The target was a DUF3168 domain-containing protein from Bacillus. The site on it was a surface of beta strands and adjoining loops, where aromatic and aliphatic side chains lay among polar and charged ones.

Here is the target sequence, which may be one domain of the protein: MRDLHKEIKQALENNQELVQLLGGKRIGRLFFDGDKKSPYITFSEVNNQDGDFVDDEVYTSVLLYQIDIWSKKPIAMQCKKEVDKVMKSLGFTRFSTADLYEPDTGIHHYGMRYRTKIRLYEGE

And here is the starting design, a helical minibinder of 68 residues: MTQQEFNDAHWEARIELARVSGKPIEAHRLSLEALAYVKQNGNTREAYEEGIRFLRRKVEEARRRAAQ

Here is the predicted structure of the unmutated complex.
Amino acid sequence: MRDLHKEIKQALENNQELVQLLGGKRIGRLFFDGDKKSPYITFSEVNNQDGDFVDDEVYTSVLLYQIDIWSKKPIAMQCKKEVDKVMKSLGFTRFSTADLYEPDTGIHHYGMRYRTKIRLYEGE
Amino acid sequence: MTQQEFNDAHWEARIELARVSGKPIEAHRLSLEALAYVKQNGNTREAYEEGIRFLRRKVEEARRRAAQ
Repeated sequence: MRDLHKEIKQALENNQELVQLLGGKRIGRLFFDGDKKSPYITFSEVNNQDGDFVDDEVYTSVLLYQIDIWSKKPIAMQCKKEVDKVMKSLGFTRFSTADLYEPDTGIHHYGMRYRTKIRLYEGE
Repeated sequence: MTQQEFNDAHWEARIELARVSGKPIEAHRLSLEALAYVKQNGNTREAYEEGIRFLRRKVEEARRRAAQ
């Protein structure tokens, strides 16, 4: 079973435009451990499910990741664009979005779901 | 409940909870709690159903608070 936790985190952190928008490498898996005054991103594996089978053996996995952008600043479009670039470069396709807002804190929340299929066996 | 049904229900329940409560940060935390539960219990159909029931209960609690 494979995941892409490190690949996603590294690719997001290596996008200079995104890092500038966030004010640093403000990206965490599941939650972000720093202060919440500047924008930040959390990402989560929703599931890792069996894909294609050959003779009752699974040989691909479908990975579903959720990317959440949290910001008091109205930078959603810019951040979404850069996240899309990163996730597309890793082979993901976006299939859901949601825009939400928390009045008490003034935090905008932009959720996105991405899916990709990966092979579990390479042609060795 | 199938895994695809769970994925859709989990997304929808998180969004509904955030909108009704006005607390998307807490909705996110609760959605992760449901997700952890499902994974800890082997991603079975029964675990999916229980995880969604948990989130839907939270949505209903939030609806009741909003009506007061």

Every effect we will discuss came from a computed assessment of the interface in a predicted structure, and nothing was measured. All replacements were made in the binder, and each design was compared with the best one so far, which I will call the parent sequence.

## Design 1: Gln3His

We begin in the binder's first helix, where Gln3 rested against the target's Asn47 and Gln49. Gln3His left predicted affinity about where it was. Histidine kept only the Gln49 contact, while binder Asn7 settled against Asn47, perhaps making up the difference. The replacement was not kept.

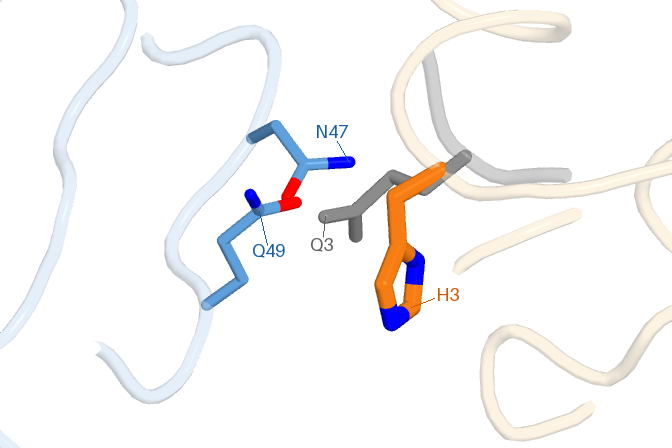
Gln3His near target Asn47 and Gln49, with the old side chain in gray, the new one in orange and target residues in blue. Only one of the repeated predictions is pictured each time, with dashes for its possible hydrogen bonds; the text counts only contacts that most of the models share.

## Design 2: Lys23Trp

Lys23Trp changed a loop residue that only grazed the target's Glu102. This design was less likely to bind, by the model, and was dropped. Tryptophan made the same glancing contact, so the contacts offered little explanation, though losing a positive charge near an acidic patch may have mattered.

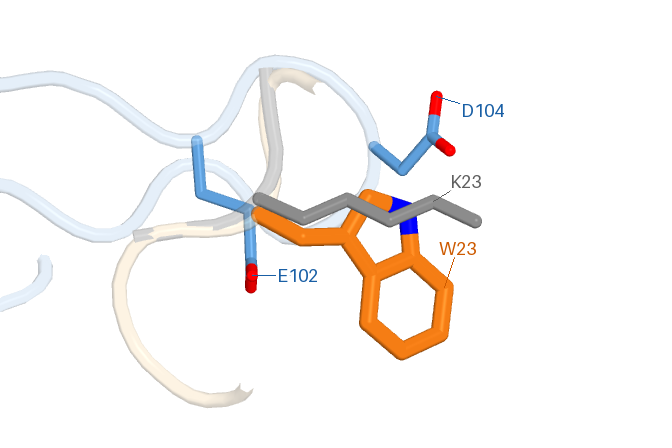
Lys23Trp beside target Glu102 and Asp104.

## Design 3: Arg14Glu and Ile25Arg

Next came Arg14Glu with Ile25Arg. In the first helix, Arg14 had formed a salt bridge with target Asp68 and a hydrogen bond with His109; in the second, Ile25 had leaned on target Trp70 and Glu102. Predicted affinity fell steeply, and the parent sequence stayed. The binder could not be placed reliably, leaving no new contacts to read. One plausible cause was repulsion between Glu14 and the target's Asp68.

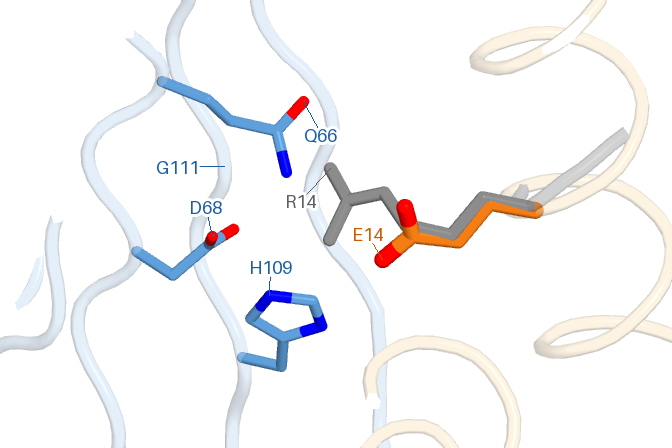
Arg14Glu laid onto the parent's pose, with target Gln66, Asp68 and His109.

## Design 4: His28Phe and Leu32Val

His28Phe and Leu32Val both lay in the second helix. His28 had touched target Trp70 and hydrogen-bonded to the backbone of target Leu30, a residue that Leu32 also contacted. The pair was predicted to destabilize the complex greatly and was discarded. Phenylalanine met target Thr42, Asp68 and Trp70 but could make no side-chain hydrogen bond, and the shorter valine scarcely reached Leu30. Either loss could have contributed.

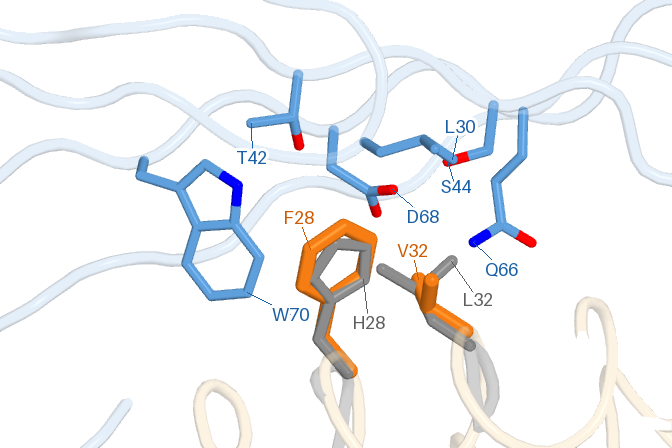
His28Phe and Leu32Val among target Leu30, Thr42, Asp68 and Trp70.

## Design 5: Gln4Glu and Ile25Arg

Now Ile25Arg, at the position facing target Trp70 and Glu102, came with Gln4Glu, at a first-helix position with no lasting contact. Predicted affinity rose, and this became the parent sequence. Arg25 lay against target Trp70 and Ile107, formed a salt bridge with Glu102 and also hydrogen-bonded to it through the binder's backbone. Glu4 merely brushed target Gln49, so arginine seemed the likelier contributor, although it was not tested alone. That also cast suspicion on Arg14Glu in design 3.

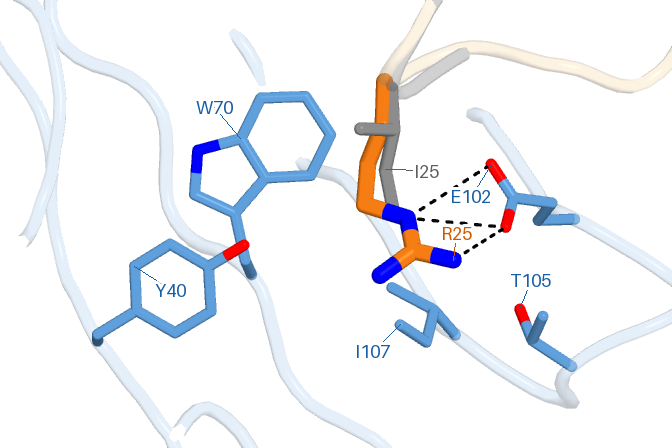
Ile25Arg with target Trp70, Glu102 and Ile107.

## Design 6: Lys39Val

Further along the second helix, Lys39Val replaced a lysine that hydrogen-bonded to the backbone of target Glu45. The model made binding less likely, and lysine stayed. Valine, short and nonpolar, found no regular partner, suggesting that this position needed reach and a hydrogen bond donor. Elsewhere, binder Ile15 lost touch with target Leu100, and binder Arg25 lost its backbone hydrogen bond.

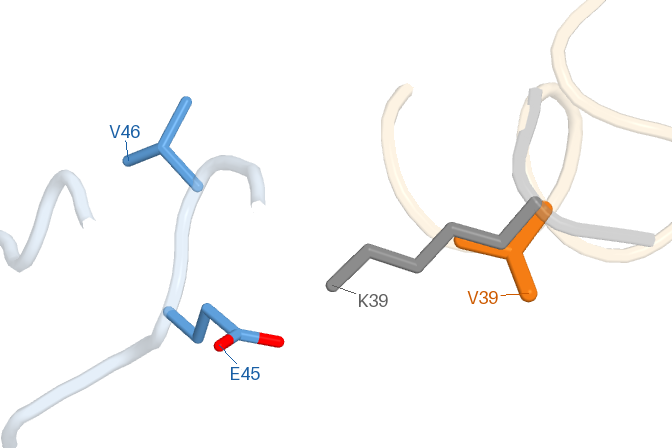
Lys39Val opposite target Glu45 and Val46.

## Design 7: Arg25Glu

Arg25Glu reversed the charge of the residue that paired with target Glu102 and rested on Trp70 and Ile107. The result was a large fall in predicted affinity, so arginine remained. Glutamate kept the Trp70 contact and even found a salt bridge with target Lys36, but it sat close to the negative Glu102. Apparently the new pairing could not repay turning an attraction into a repulsion.

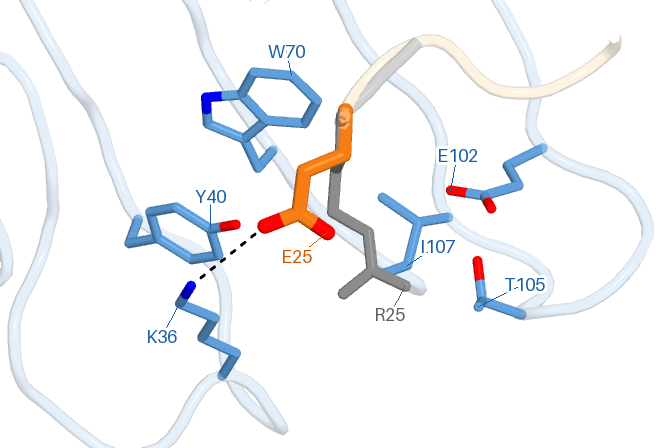
Arg25Glu among target Lys36, Trp70, Glu102 and Ile107.

## Design 8: Pro24Val

Near the start of the second helix, Pro24 nestled against target Leu100, Tyr101, Glu102 and His109. Pro24Val was predicted to stabilize the complex and was carried forward. Valine kept those neighbors, added target Trp70 and made a backbone hydrogen bond to Glu102. Remember that proline has no amide hydrogen, so replacing it probably freed the backbone to donate that bond. Binder Lys23 also gained a salt bridge with target Asp104.

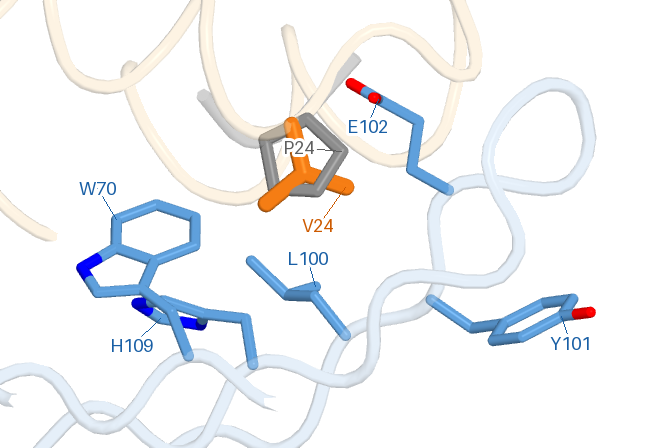
Pro24Val with target Trp70, Leu100, Tyr101, Glu102 and His109.

## Design 9: His28Trp and Tyr48Asn

This design combined His28Trp with Tyr48Asn. By now His28 hydrogen-bonded to target Asp68 and touched Trp70, while Tyr48, in the third helix, skimmed target Asn47. Binding became far less likely, by the model, and neither replacement was kept. Tryptophan contacted target Leu30, Thr42 and Trp70 without bonding to Asp68; Asn48 had no consistent partner, and binder Asn7 lost its hydrogen bond to Asn47. Added bulk seemed a poor exchange for polar contacts.

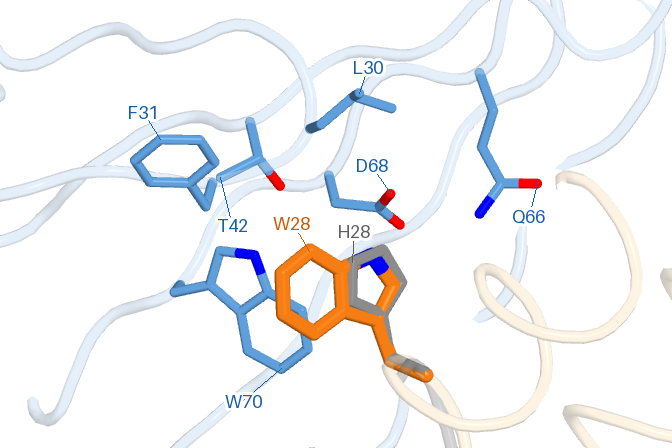
His28Trp near target Leu30, Thr42, Asp68 and Trp70.

## Design 10: Val24Asn

Val24Asn put a polar side chain where valine touched target Trp70, Leu100, Tyr101, Glu102 and His109. Predicted affinity hardly moved, and valine stayed. Asparagine gave up Leu100 and Tyr101, but preserved the backbone bond to Glu102 and added a hydrogen bond to His109. Together with new contacts from binder His28 and Arg29 to target Phe31, that may have balanced the loss.

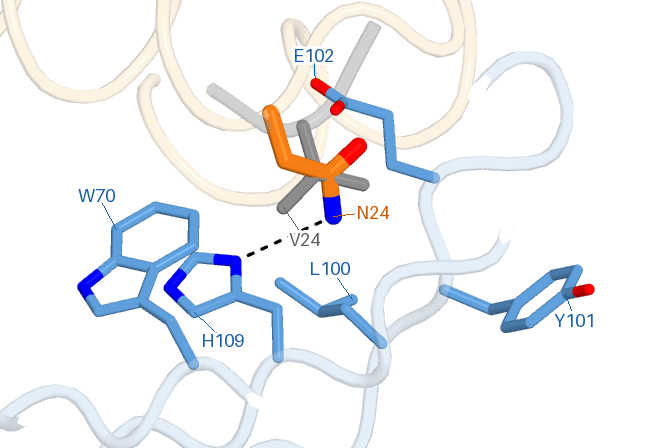
Val24Asn beside target Trp70, Glu102 and His109.

## Design 11: Arg19Phe and Leu35Phe

Arg19Phe replaced a first-helix residue lying on target Leu100, and Leu35Phe a second-helix residue lying on target Val46. Together they were predicted to destabilize the complex severely and were set aside. Phe19 no longer held onto the target, whereas Phe35 still met Val46. The lost contact, the lost charge or an awkwardly fitting ring could each have been responsible.

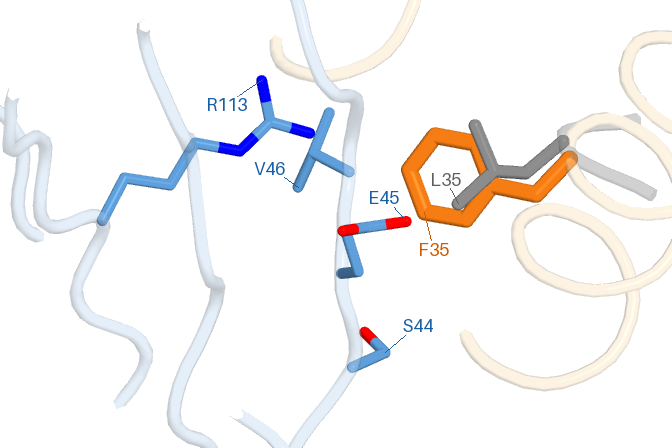
Leu35Phe facing target Ser44, Glu45, Val46 and Arg113.

## Design 12: His10Phe and Arg14Glu

Back in the first helix, His10Phe accompanied Arg14Glu. His10 had hydrogen-bonded to target Arg113, and Arg14 had engaged target Asp68 and His109. Predicted affinity dropped sharply, leaving the parent sequence in place. Those polar bonds disappeared: Phe10 lay against target Val46, and Glu14 only brushed target Gln66 and His109. As in design 3, an acid near Asp68 looked unfavorable, though again it had not been tested alone.

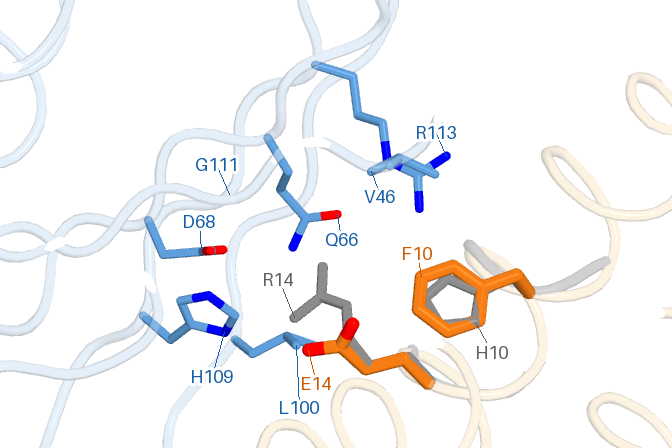
Arg14Glu and His10Phe with target Val46, Asp68, His109 and Arg113.

## Design 13: Arg14Gln and Arg25Lys

What about Arg14Gln with Arg25Lys, replacing the arginines that formed salt bridges with target Asp68 and Glu102, respectively? The model found binding about as likely as before, and the parent sequence was retained. Both bridges were gone, and Gln14 made only faint contacts. Lys25, however, kept its backbone bond, still touched target Trp70 and Ile107, and hydrogen-bonded to target Tyr40. Losing these bridges therefore seemed much easier to tolerate than introducing acids.

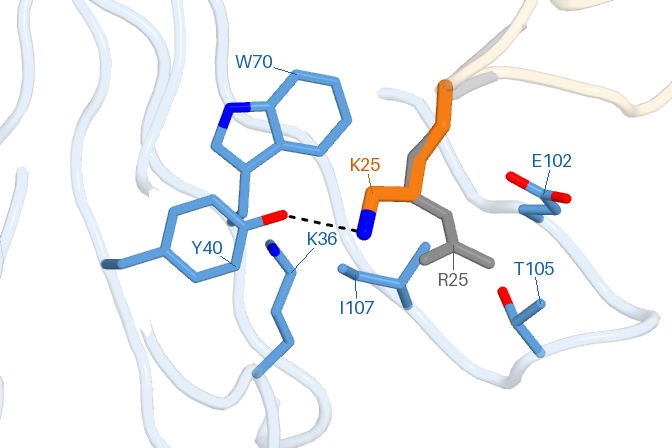
Arg25Lys among target Tyr40, Trp70, Glu102 and Ile107.

## Design 14: Lys23Arg and Val24Trp

Lys23Arg and Val24Trp changed adjacent residues: the lysine paired with target Asp104, and the valine tucked against target Trp70, His109 and the stretch from Leu100 to Glu102. By the model, this design was far less likely to bind, and it went no further. No dependable arrangement of the complex emerged. Since arginine preserved the charge, crowding by tryptophan was the more natural suspect.

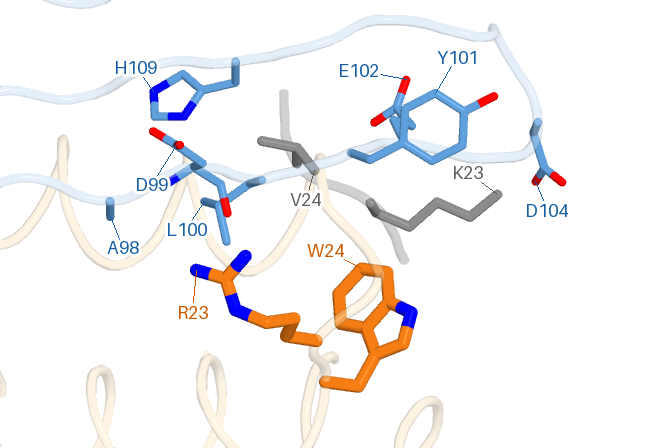
Val24Trp and Lys23Arg laid onto the parent's pose, near target Leu100, Glu102, Asp104 and His109.

## Design 15: Ala18Trp

In the first helix, Ala18 just reached target Leu100. With Ala18Trp, predicted affinity fell, so alanine was kept. Tryptophan did make new contacts, lying against target Leu100 and Tyr101 and hydrogen-bonding to the latter's backbone. But binder Arg14 lost its bond to target His109, and binder Arg19 lost Leu100. The large ring apparently made its contacts at its neighbors' expense.

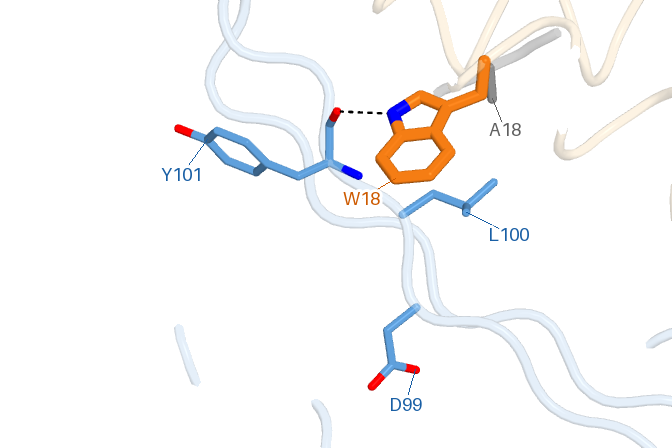
Ala18Trp beside target Asp99, Leu100 and Tyr101.

## Design 16: Gln3Asn and Val24Glu

Gln3Asn shortened the residue touching target Asn47 and Gln49, while Val24Glu changed the one beside target Trp70 and Glu102. A large destabilization of the complex was predicted, and both were dropped. Asn3 hydrogen-bonded to Gln49, and Glu24 to target His109. Yet position 24 lost Trp70, and binder Arg25 lost its backbone bond to Glu102. Placing an acid next to Glu102 may have outweighed the new hydrogen bonds.

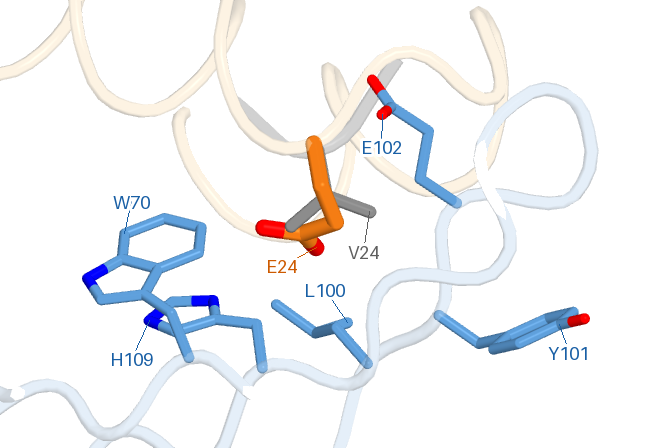
Val24Glu with target Trp70, Glu102 and His109.

## Design 17: Val24Ile and Leu32Val

Val24Ile enlarged that same valine beside target Trp70 and Glu102, and Leu32Val trimmed the residue resting on target Leu30. Predicted affinity fell a long way, and the parent sequence stood. Ile24 kept valine's contacts and added target Ile107, while Val32 touched target Leu30 and Phe31, so the local contacts did not explain it. Elsewhere, binder Lys23 lost its salt bridge and binder Trp11 lost some packing, possibly reflecting a shift in overall fit.

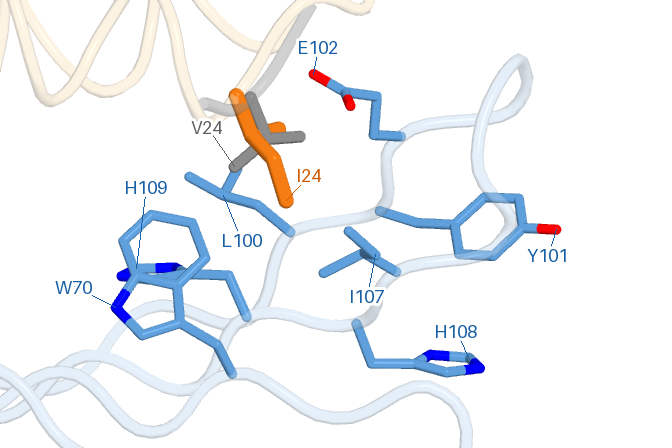
Val24Ile among target Trp70, Leu100, Glu102, Ile107 and His109.

## Design 18: Gln3Arg and Val24Ala

Here Gln3Arg, facing target Asn47 and Gln49, was paired with Val24Ala, in the cluster around target Trp70, Leu100 and His109. The model rated binding less likely, and neither was adopted. Arg3 kept glutamine's partners. Alanine preserved the backbone bond to target Glu102 but otherwise rested only on His109, suggesting that it was too small to fill the space.

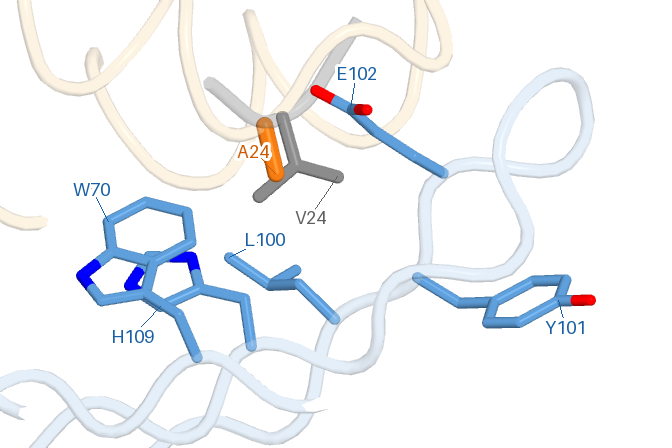
Val24Ala near target Trp70, Leu100, Glu102 and His109.

## Design 19: Gln3His and Asn43Arg

Gln3His returned at the position touching target Asn47 and Gln49, this time with Asn43Arg, at a loop position that had no persistent contact. The pair was predicted to stabilize the complex, and both were carried forward. His3 touched Gln49, while Arg43 formed a salt bridge with target Glu45 and a hydrogen bond with Asn47. Binder Asn7 and Tyr48 gained hydrogen bonds to target Gln49 and Asn47, respectively, although binder Lys39 lost its bond to the Glu45 backbone. Because Gln3His alone had been neutral in an earlier parent sequence, arginine probably supplied the gain.

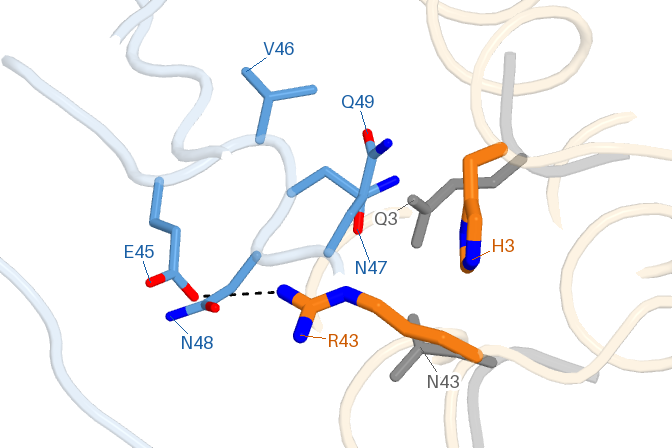
Gln3His and Asn43Arg with target Glu45, Asn47 and Gln49.

## What the predictions favored

Design 19 was the best overall. It carried Gln3His, Gln4Glu, Pro24Val, Ile25Arg and Asn43Arg, with a confidently modelled interface and a predicted affinity far above that of the starting design.

Here is its sequence: MTHEEFNDAHWEARIELARVSGKVREAHRLSLEALAYVKQNGRTREAYEEGIRFLRRKVEEARRRAAQ

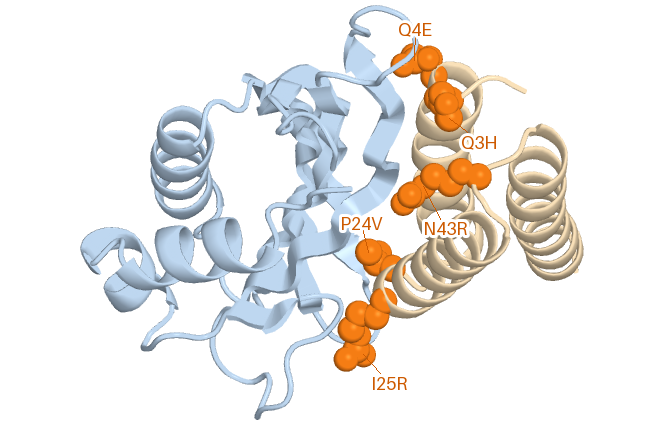
The whole final complex, with the target in pale blue, the binder in pale orange and side chains that differ from the start as orange spheres.

So what did this target want? In the modelled complex, the binder's first helix laid Trp11 across the target's strands, supported by hydrogen bonds from Asn7, His10 and Arg14. Trp11 and Asn7 were never replaced, so their importance was inferred from contacts alone.

Near target Trp70 and Glu102, the predictions favored a modest side chain with a free backbone amide at binder position 24, either valine or asparagine, followed by a long positive residue at 25. Near target Glu45, they favored long positive side chains again, at binder positions 39 and 43. They also favored keeping the binder's Lys23 and small Ala18. The case for keeping its His10, Arg19, His28, Leu32 and Leu35 rested only on paired replacements.

The clearest thing to avoid, by these predictions, was an acid facing the target's acids, at binder position 25 and probably at 14 and 24. The other was aromatic bulk: every design that introduced phenylalanine or tryptophan lowered predicted affinity, even when the ring found new contacts.